# A helical minibinder on a GPP34 family phosphoprotein

The surface we are looking at belongs to a GPP34 family phosphoprotein from Leptolinea sp. It is built from strands, loops and neighbouring helices, and a 72-residue minibinder covers it with its first and third helices.

Target sequence: MLSVPEKLFLLSLYEKRNGSIQTNKSSLLPYGLIAGGLIQLILSGEGTINSSRKFIILNPATGYLSIPADLIHHILYEKDFRKCTFWIETLGRKRKKIEEVFLNHFVDSKILVLEGQVYRFSTEKDSTGKFNEKEEIRRQILGRGAISSETLAVVKLMNAVHLLDHLFTCDEIKPMHFQIDNLKNSVPQEEIVKQVDADILGIVDSLNQIIGNEKE

Starting binder: DLLERFIRRGREIVEALRERYGAAAEARARELFEAYVEKLRTAEARGREDAAPPIERRFARGLRKIFREANR

The predicted pose of the binder on its target:
Amino acid sequence: MLSVPEKLFLLSLYEKRNGSIQTNKSSLLPYGLIAGGLIQLILSGEGTINSSRKFIILNPATGYLSIPADLIHHILYEKDFRKCTFWIETLGRKRKKIEEVFLNHFVDSKILVLEGQVYRFSTEKDSTGKFNEKEEIRRQILGRGAISSETLAVVKLMNAVHLLDHLFTCDEIKPMHFQIDNLKNSVPQEEIVKQVDADILGIVDSLNQIIGNEKE
Amino acid sequence: DLLERFIRRGREIVEALRERYGAAAEARARELFEAYVEKLRTAEARGREDAAPPIERRFARGLRKIFREANR
Repeated sequence: MLSVPEKLFLLSLYEKRNGSIQTNKSSLLPYGLIAGGLIQLILSGEGTINSSRKFIILNPATGYLSIPADLIHHILYEKDFRKCTFWIETLGRKRKKIEEVFLNHFVDSKILVLEGQVYRFSTEKDSTGKFNEKEEIRRQILGRGAISSETLAVVKLMNAVHLLDHLFTCDEIKPMHFQIDNLKNSVPQEEIVKQVDADILGIVDSLNQIIGNEKE
Repeated sequence: DLLERFIRRGREIVEALRERYGAAAEARARELFEAYVEKLRTAEARGREDAAPPIERRFARGLRKIFREANR
């Protein structure tokens, strides 16, 4: 099962007609991938955020998380606790390294295969994996059922980095903005089940500050 | 120093658990934290800096248990 940042990276990829994979060149995507890693730490019970939006690491090592969440955990454990915005900005600037980490991880996981200089989807994990991830998210968002914390995270991250058109058509996106915004406001007073969602929204808010705070 | 860092981080962890999960989780976390501060003080007093990483790992396992139970 793919983690939040793995889903974000997978859904950002382009497949050319010849089957070769091209990475997304968005300058915003690396920030979203770091935020996704923090969210994955929340989902795995390895971290939490406090009222000042500091990211608090609960365990010194995991070794069972997906890359990059495991790499982020290692970095954060070695430092004093910092705000989510600090980590998103500081680590998100390392675009080439982030891309290399995900590509290498996907090759190691047999999601991609590298033949010479060209990436392709592995026939072992085949191209239906990306399609299945997309369709499950679409089913949850466009349907009437419950939306998982993982889907909430992926959709909010894709919206923040301007990749929502990788999931939905333009006609679908227009009415959906109210539904996505209502996910922010629809965290009811269910205390325990919804605390993870509140943390997810807090990390997305921190991401939006970094992306939007270039506005002076 | 190691002990000062552990105390500073532990206080932030305990406070964050209270904010998120309430007084019962805080009380469990604080009890665990104070016990492990004493274990680290004992190790430091004996000049056994090499004993600190295992002590920190055990503390982290206890925290993880508290966090998982609070999330149920």

Every structure here is computer-generated, and every effect on binding is predicted from those structures rather than measured. Each mutant is made from, and compared with, the best design so far, which we call the incumbent.

## Helix 1 and the rim around target Tyr77

We begin with R20K, which is predicted to improve binding. Binder Arg20, on helix 1, hydrogen bonds to target Thr48, rests against Gln195 and forms a salt bridge with Asp199. Lysine keeps all of this and adds a hydrogen bond to the backbone of target Ile49. Its compact charged tip may fit better between strand and helix. This mutant becomes the incumbent.

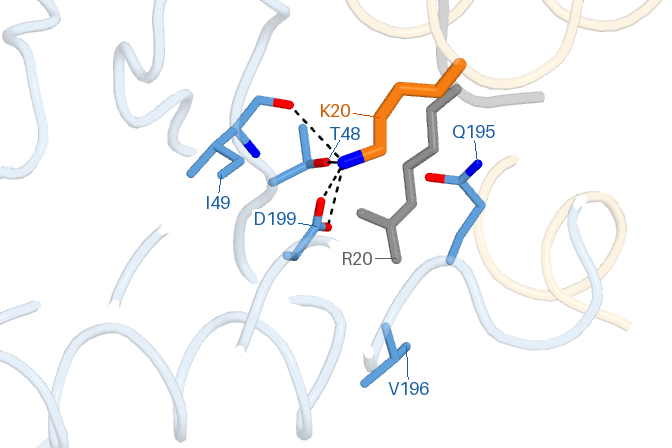
R20K beside target Thr48, Ile49, Gln195 and Asp199, with the old side chain gray, the new one orange and target residues blue. Dashes in these pictures mark polar contacts in a single prediction; the text goes by what most predictions agree on, which may be fewer bonds.

R9Y is expected to be a far weaker binder. Arg9, also on helix 1, hydrogen bonds to the backbone of target Tyr77 and Lys79 while lying against Tyr77 and Phe81. With tyrosine, the binder cannot be placed reliably. A rigid ring probably cannot reproduce arginine's long reach and spread of hydrogen-bond donors.

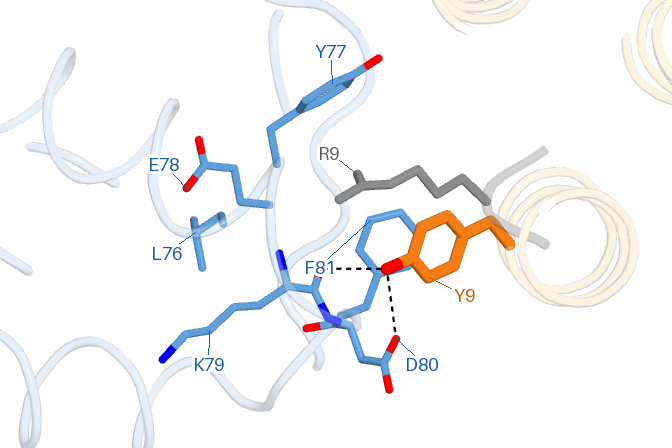
R9Y with target residues Leu76 through Phe81.

On helix 3, E56D is predicted to impair binding. Binder Glu56 only grazes target Tyr77, and the shorter aspartate has no lasting contact, although binder Ile55 now meets target Pro60. Lost reach may matter, as may aspartate's poorer fit in helices.

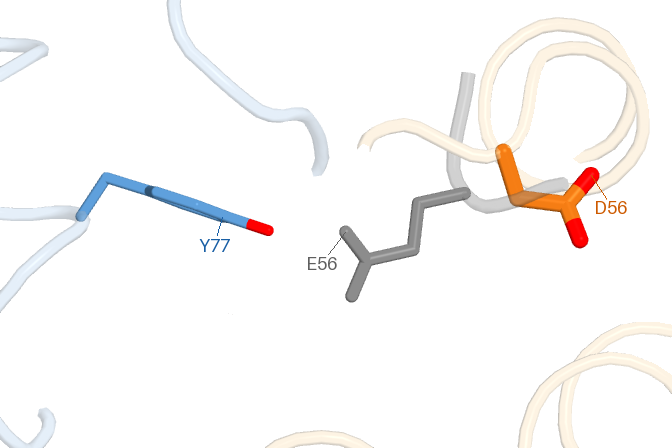
E56D near target Tyr77.

E4R+K20R is also expected to be a weaker binder. Position 4, on helix 1, has no stable contact with either side chain, while restoring Arg20 gives up the bond to target Ile49. That makes position 20 the likelier cause.

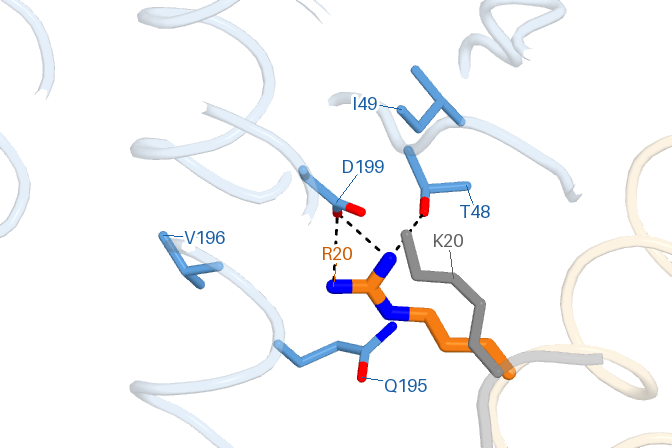
K20R among target Thr48, Ile49, Gln195 and Asp199.

With E19L, the prediction is impaired binding. Binder Glu19, on helix 1, hydrogen bonds to both the side chain and the backbone of target Ser51. Leucine can do neither and merely brushes the serine, and binder Tyr21 loses its packing on target Gln195. This exposed loop seems to want a polar partner.

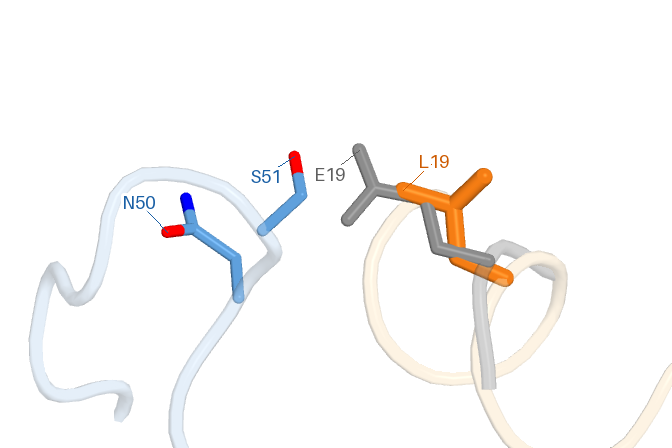
E19L beside target Asn50 and Ser51.

R9A is predicted to impair binding severely. Alanine still touches target Phe81, but the backbone hydrogen bonds and the packing on Tyr77 are gone. Since a small side chain fares badly too, the trouble with tyrosine is probably more than bulk. We stay with R20K alone.

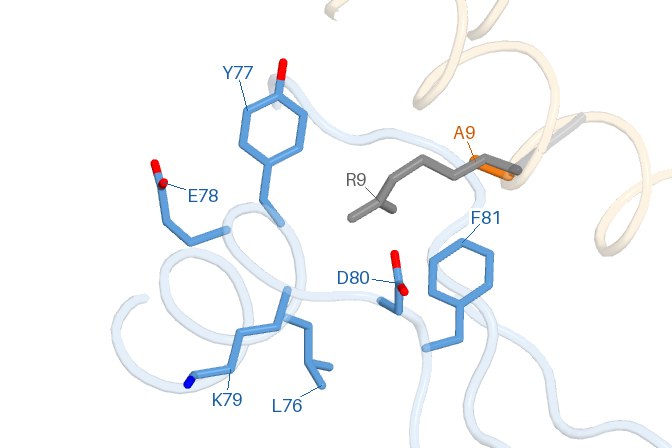
R9A with target residues Leu76 through Phe81.

## The target's strands and the face of helix 3

A16V+Y36H is expected to be a stronger binder. Binder Ala16, on helix 1, scarcely reaches target Thr48, Asn50 and Ile56, whereas valine packs against Thr48 and Asn50, plausibly filling a small gap. Position 36, on helix 2, makes no steady contact before or after. Valine offers the visible explanation, but the edits are not tested separately, and both enter the incumbent.

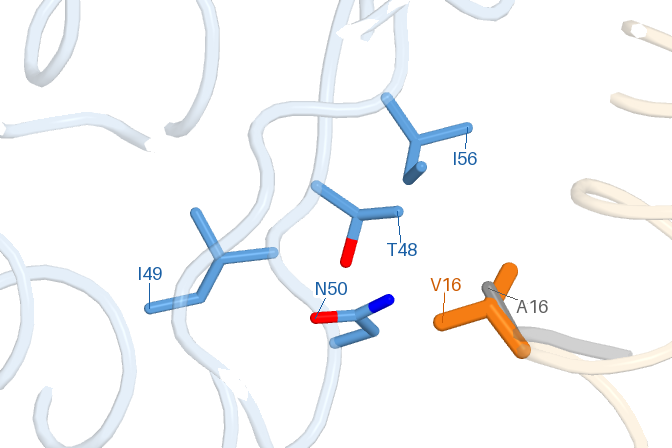
A16V facing target Thr48, Ile49, Asn50 and Ile56.

For V16Y+L63R, we expect a much weaker binder. Binder Val16 sits against target Thr48 and Asn50, and Leu63, on helix 3, lightly touches target Leu58. The mutant has no dependable modelled pose. Tyrosine may overfill the gap, or arginine may bring charge to a nonpolar spot, and we cannot tell which.

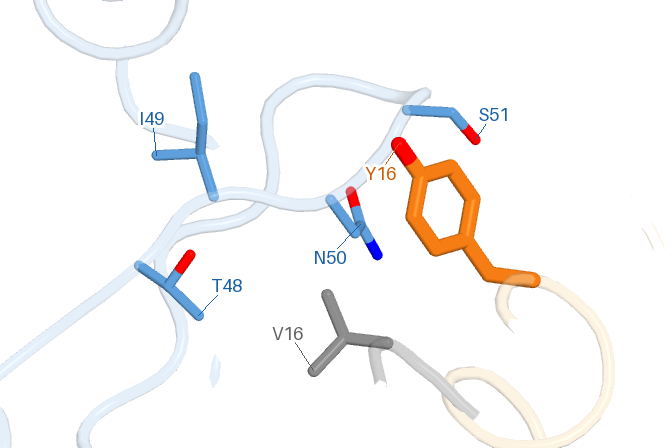
V16Y, laid onto the earlier design's pose, near target Thr48, Ile49, Asn50 and Ser51.

E56S+N71T, both on helix 3, is predicted to impair binding. In this comparison neither Glu56 nor serine holds a target contact. Binder Asn71 skims target Gln195, while threonine packs on Ile192. These contacts do not explain the decline, and neither edit is kept.

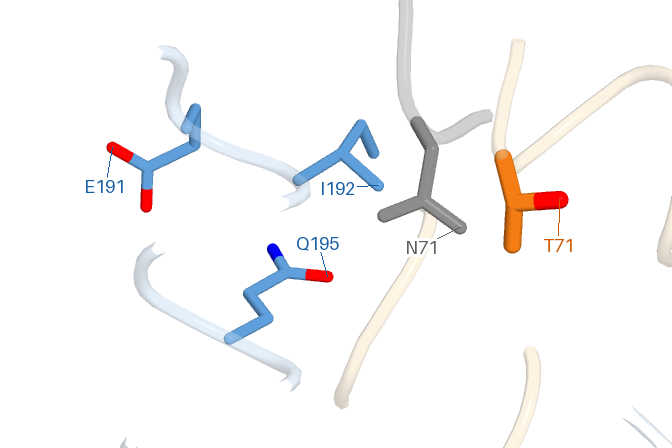
N71T near target Glu191, Ile192 and Gln195.

The prediction for F67R is improved binding. Binder Phe67, on helix 3, lies against target Leu58. Arginine preserves that packing, presumably through its hydrocarbon stem, and adds a hydrogen bond to the backbone of target Gly45. Elsewhere, the backbone of binder Lys20 now hydrogen bonds to target Gln195, and binder Asn71 settles against Ile192. The site appears to suit a chain that both packs and donates a hydrogen bond, and Arg67 joins the incumbent.

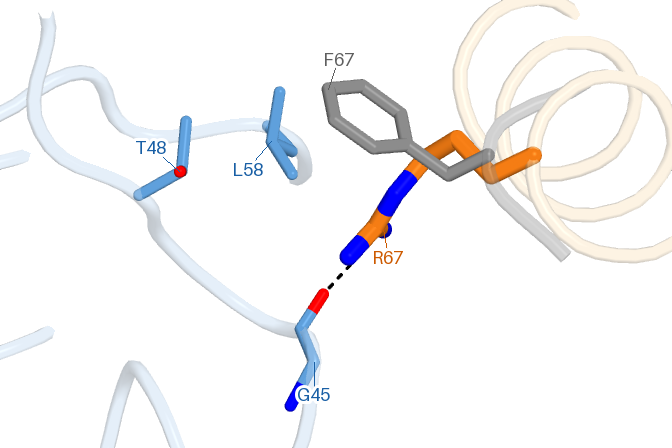
F67R beside target Gly45, Thr48 and Leu58.

## The patches around target Phe81 and Asp199

R9N+K20R is expected to be a weaker binder. Binder Asn9 retains only the packing on target Phe81, so a short polar group apparently cannot stand in for arginine. Arg20 keeps the links to target Ile49 and Asp199, bonds to Thr48, and trades the backbone bond to Gln195 for packing. Binder Arg5 also gains contact with target Glu78. Either edit could contribute to the decline.

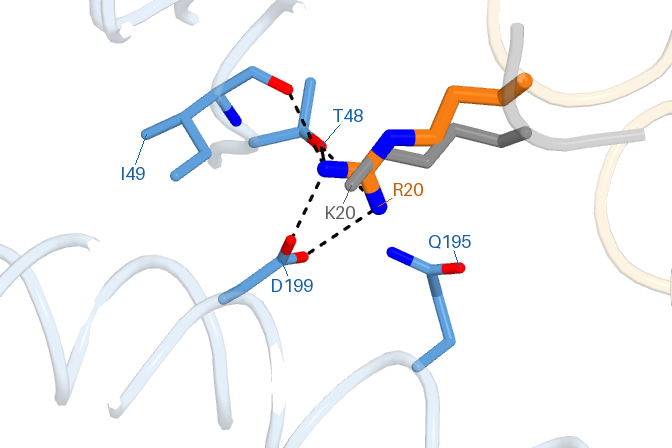
K20R with target Thr48, Ile49, Gln195 and Asp199.

K20R by itself is predicted to impair binding. Arginine keeps the salt bridge to target Asp199, bonds to Thr48 and packs on Gln195, but loses the hydrogen bonds to Ile49 and Gln195. Binder Asn71 also leaves target Ile192. The charge is unchanged, so the preference for lysine probably reflects shape.

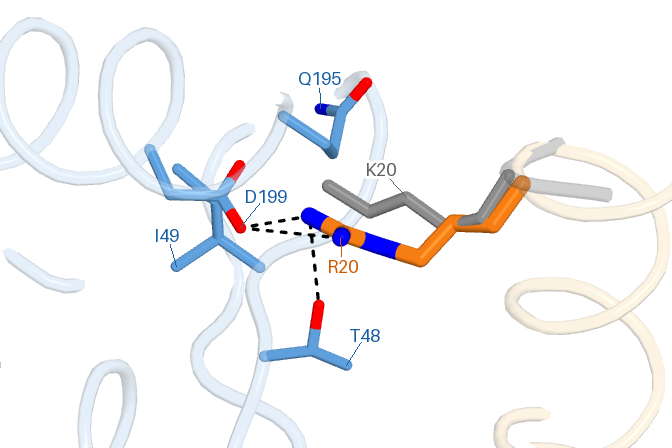
K20R amid target Thr48, Ile49, Gln195 and Asp199.

From K20M we expect a far weaker binder. Methionine packs on target Thr48 and Gln195 but loses lysine's hydrogen bonds and salt bridge, and binder Ile13 slips off target Phe81. Methionine is about as long as lysine, which suggests that the charged tip is what counts.

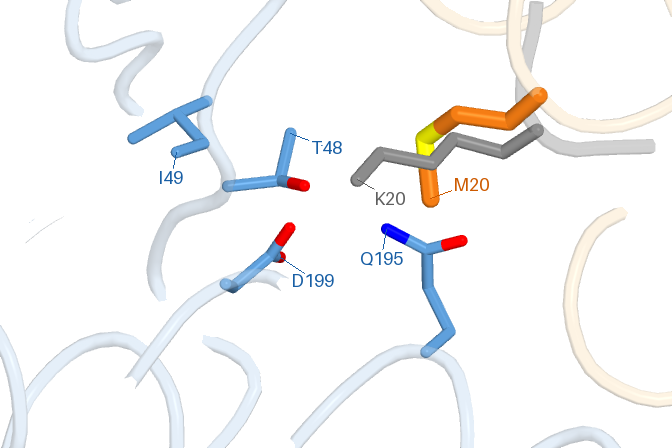
K20M with target Thr48, Ile49, Gln195 and Asp199.

## Around target Leu58 and back along helix 1

L63V leaves predicted binding about the same. Leucine and valine both make only glancing contact with target Leu58, and binder Ile13 loses its packing on target Phe81 at no evident cost. Position 63 seems to tolerate a smaller nonpolar residue, but the incumbent keeps leucine.

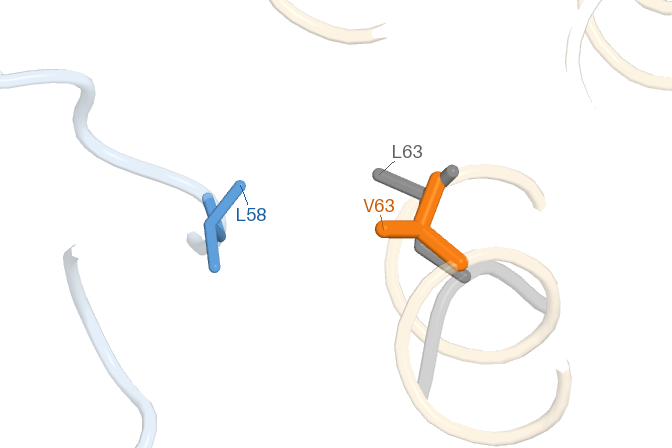
L63V near target Leu58.

R9E+V16R is predicted to impair binding heavily. It replaces binder Arg9, which bonds to the target backbone at Tyr77 and Lys79, and Val16, which now packs on target Thr48, Asn50 and Ile56. No trustworthy pose emerges. Glutamate cannot donate those bonds and arginine may crowd the strands, so either could be responsible.

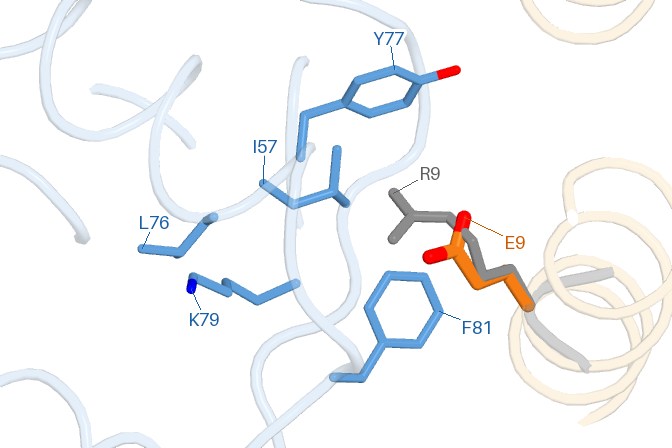
R9E, laid onto the earlier design's pose, near target Ile57, Leu76, Tyr77, Lys79 and Phe81.

R9E+K20R is likewise expected to be a much weaker binder. Binder Glu9 keeps only the contact with target Phe81, and Val16 loses target Ile56. Arg20 contacts target Thr48, Ile49, Gln195 and Asp199 but lacks the backbone bond to Gln195. Because K20R alone costs less, glutamate probably adds to the damage, placing negative charge near backbone oxygens and target Asp80.

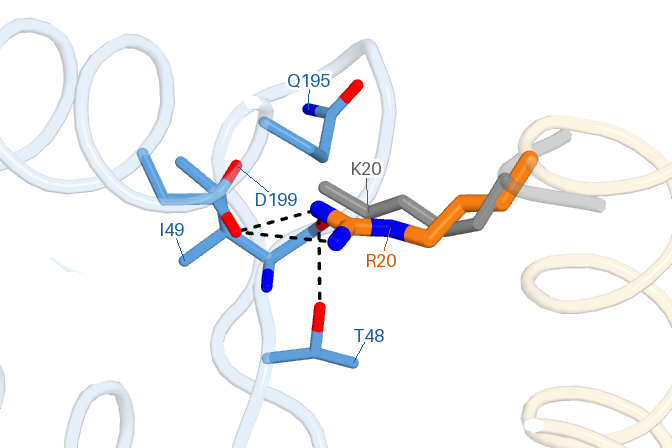
K20R next to target Thr48, Ile49, Gln195 and Asp199.

With E4R alone, predicted binding is essentially unchanged, and the incumbent stands. Neither side chain engages the target steadily. This supports the reading that position 20 drives the decline in E4R+K20R.

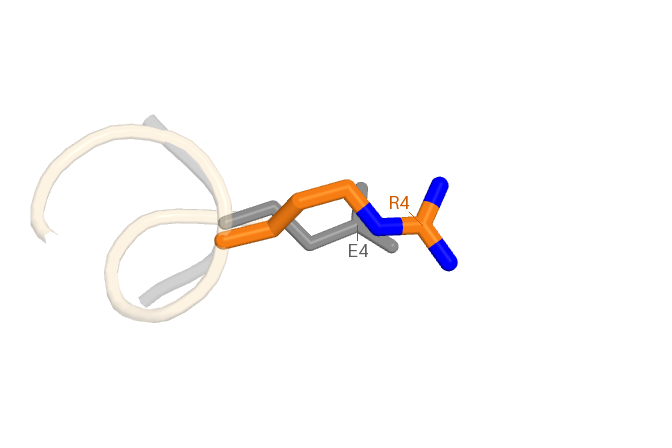
E4R, with no target residue close enough to be drawn.

## The whole interface

The best design overall carries A16V+R20K+Y36H+F67R. It is expected to be a far stronger binder than the starting design, and its interface is modelled with confidence.

Final binder: DLLERFIRRGREIVEVLREKYGAAAEARARELFEAHVEKLRTAEARGREDAAPPIERRFARGLRKIRREANR

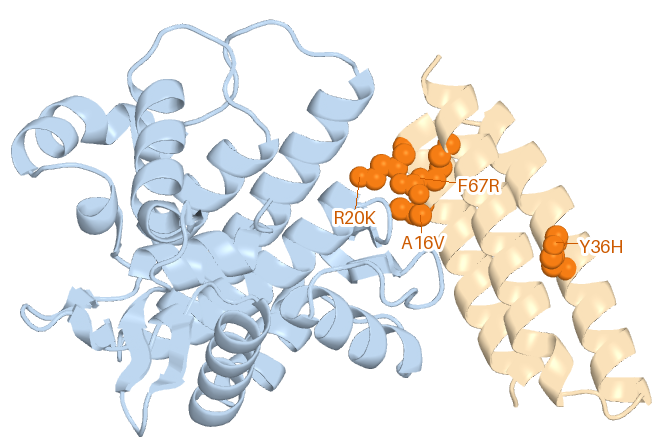
The final complex, with the target pale blue, the binder pale orange and the side chains that differ from the start shown as orange spheres.

So what does this target want? The predictions favor positive side chains at two points on binder helix 1: Arg9, reaching the target backbone at Tyr77 and Lys79, and Lys20, linking target Ile49 to Asp199. Between them, they favor a small nonpolar residue such as Val16 against the strands, and a hydrogen-bond acceptor such as Glu19 at target Ser51. Binder Arg8 and Glu12 form salt bridges with target Asp80 and Lys54, though neither is tested.

On helix 3, the predictions favor Arg67, which packs on target Leu58 and bonds to Gly45. They also favor keeping Glu56, which hydrogen bonds to target Tyr77 in the final model. Binder position 4 tolerates a charge reversal, and position 63 tolerates valine.

They argue against replacing Arg9, removing the charge at position 20 or returning it to arginine, and putting a nonpolar residue at position 19. Large side chains at position 16 also look risky, although they appear only alongside other edits.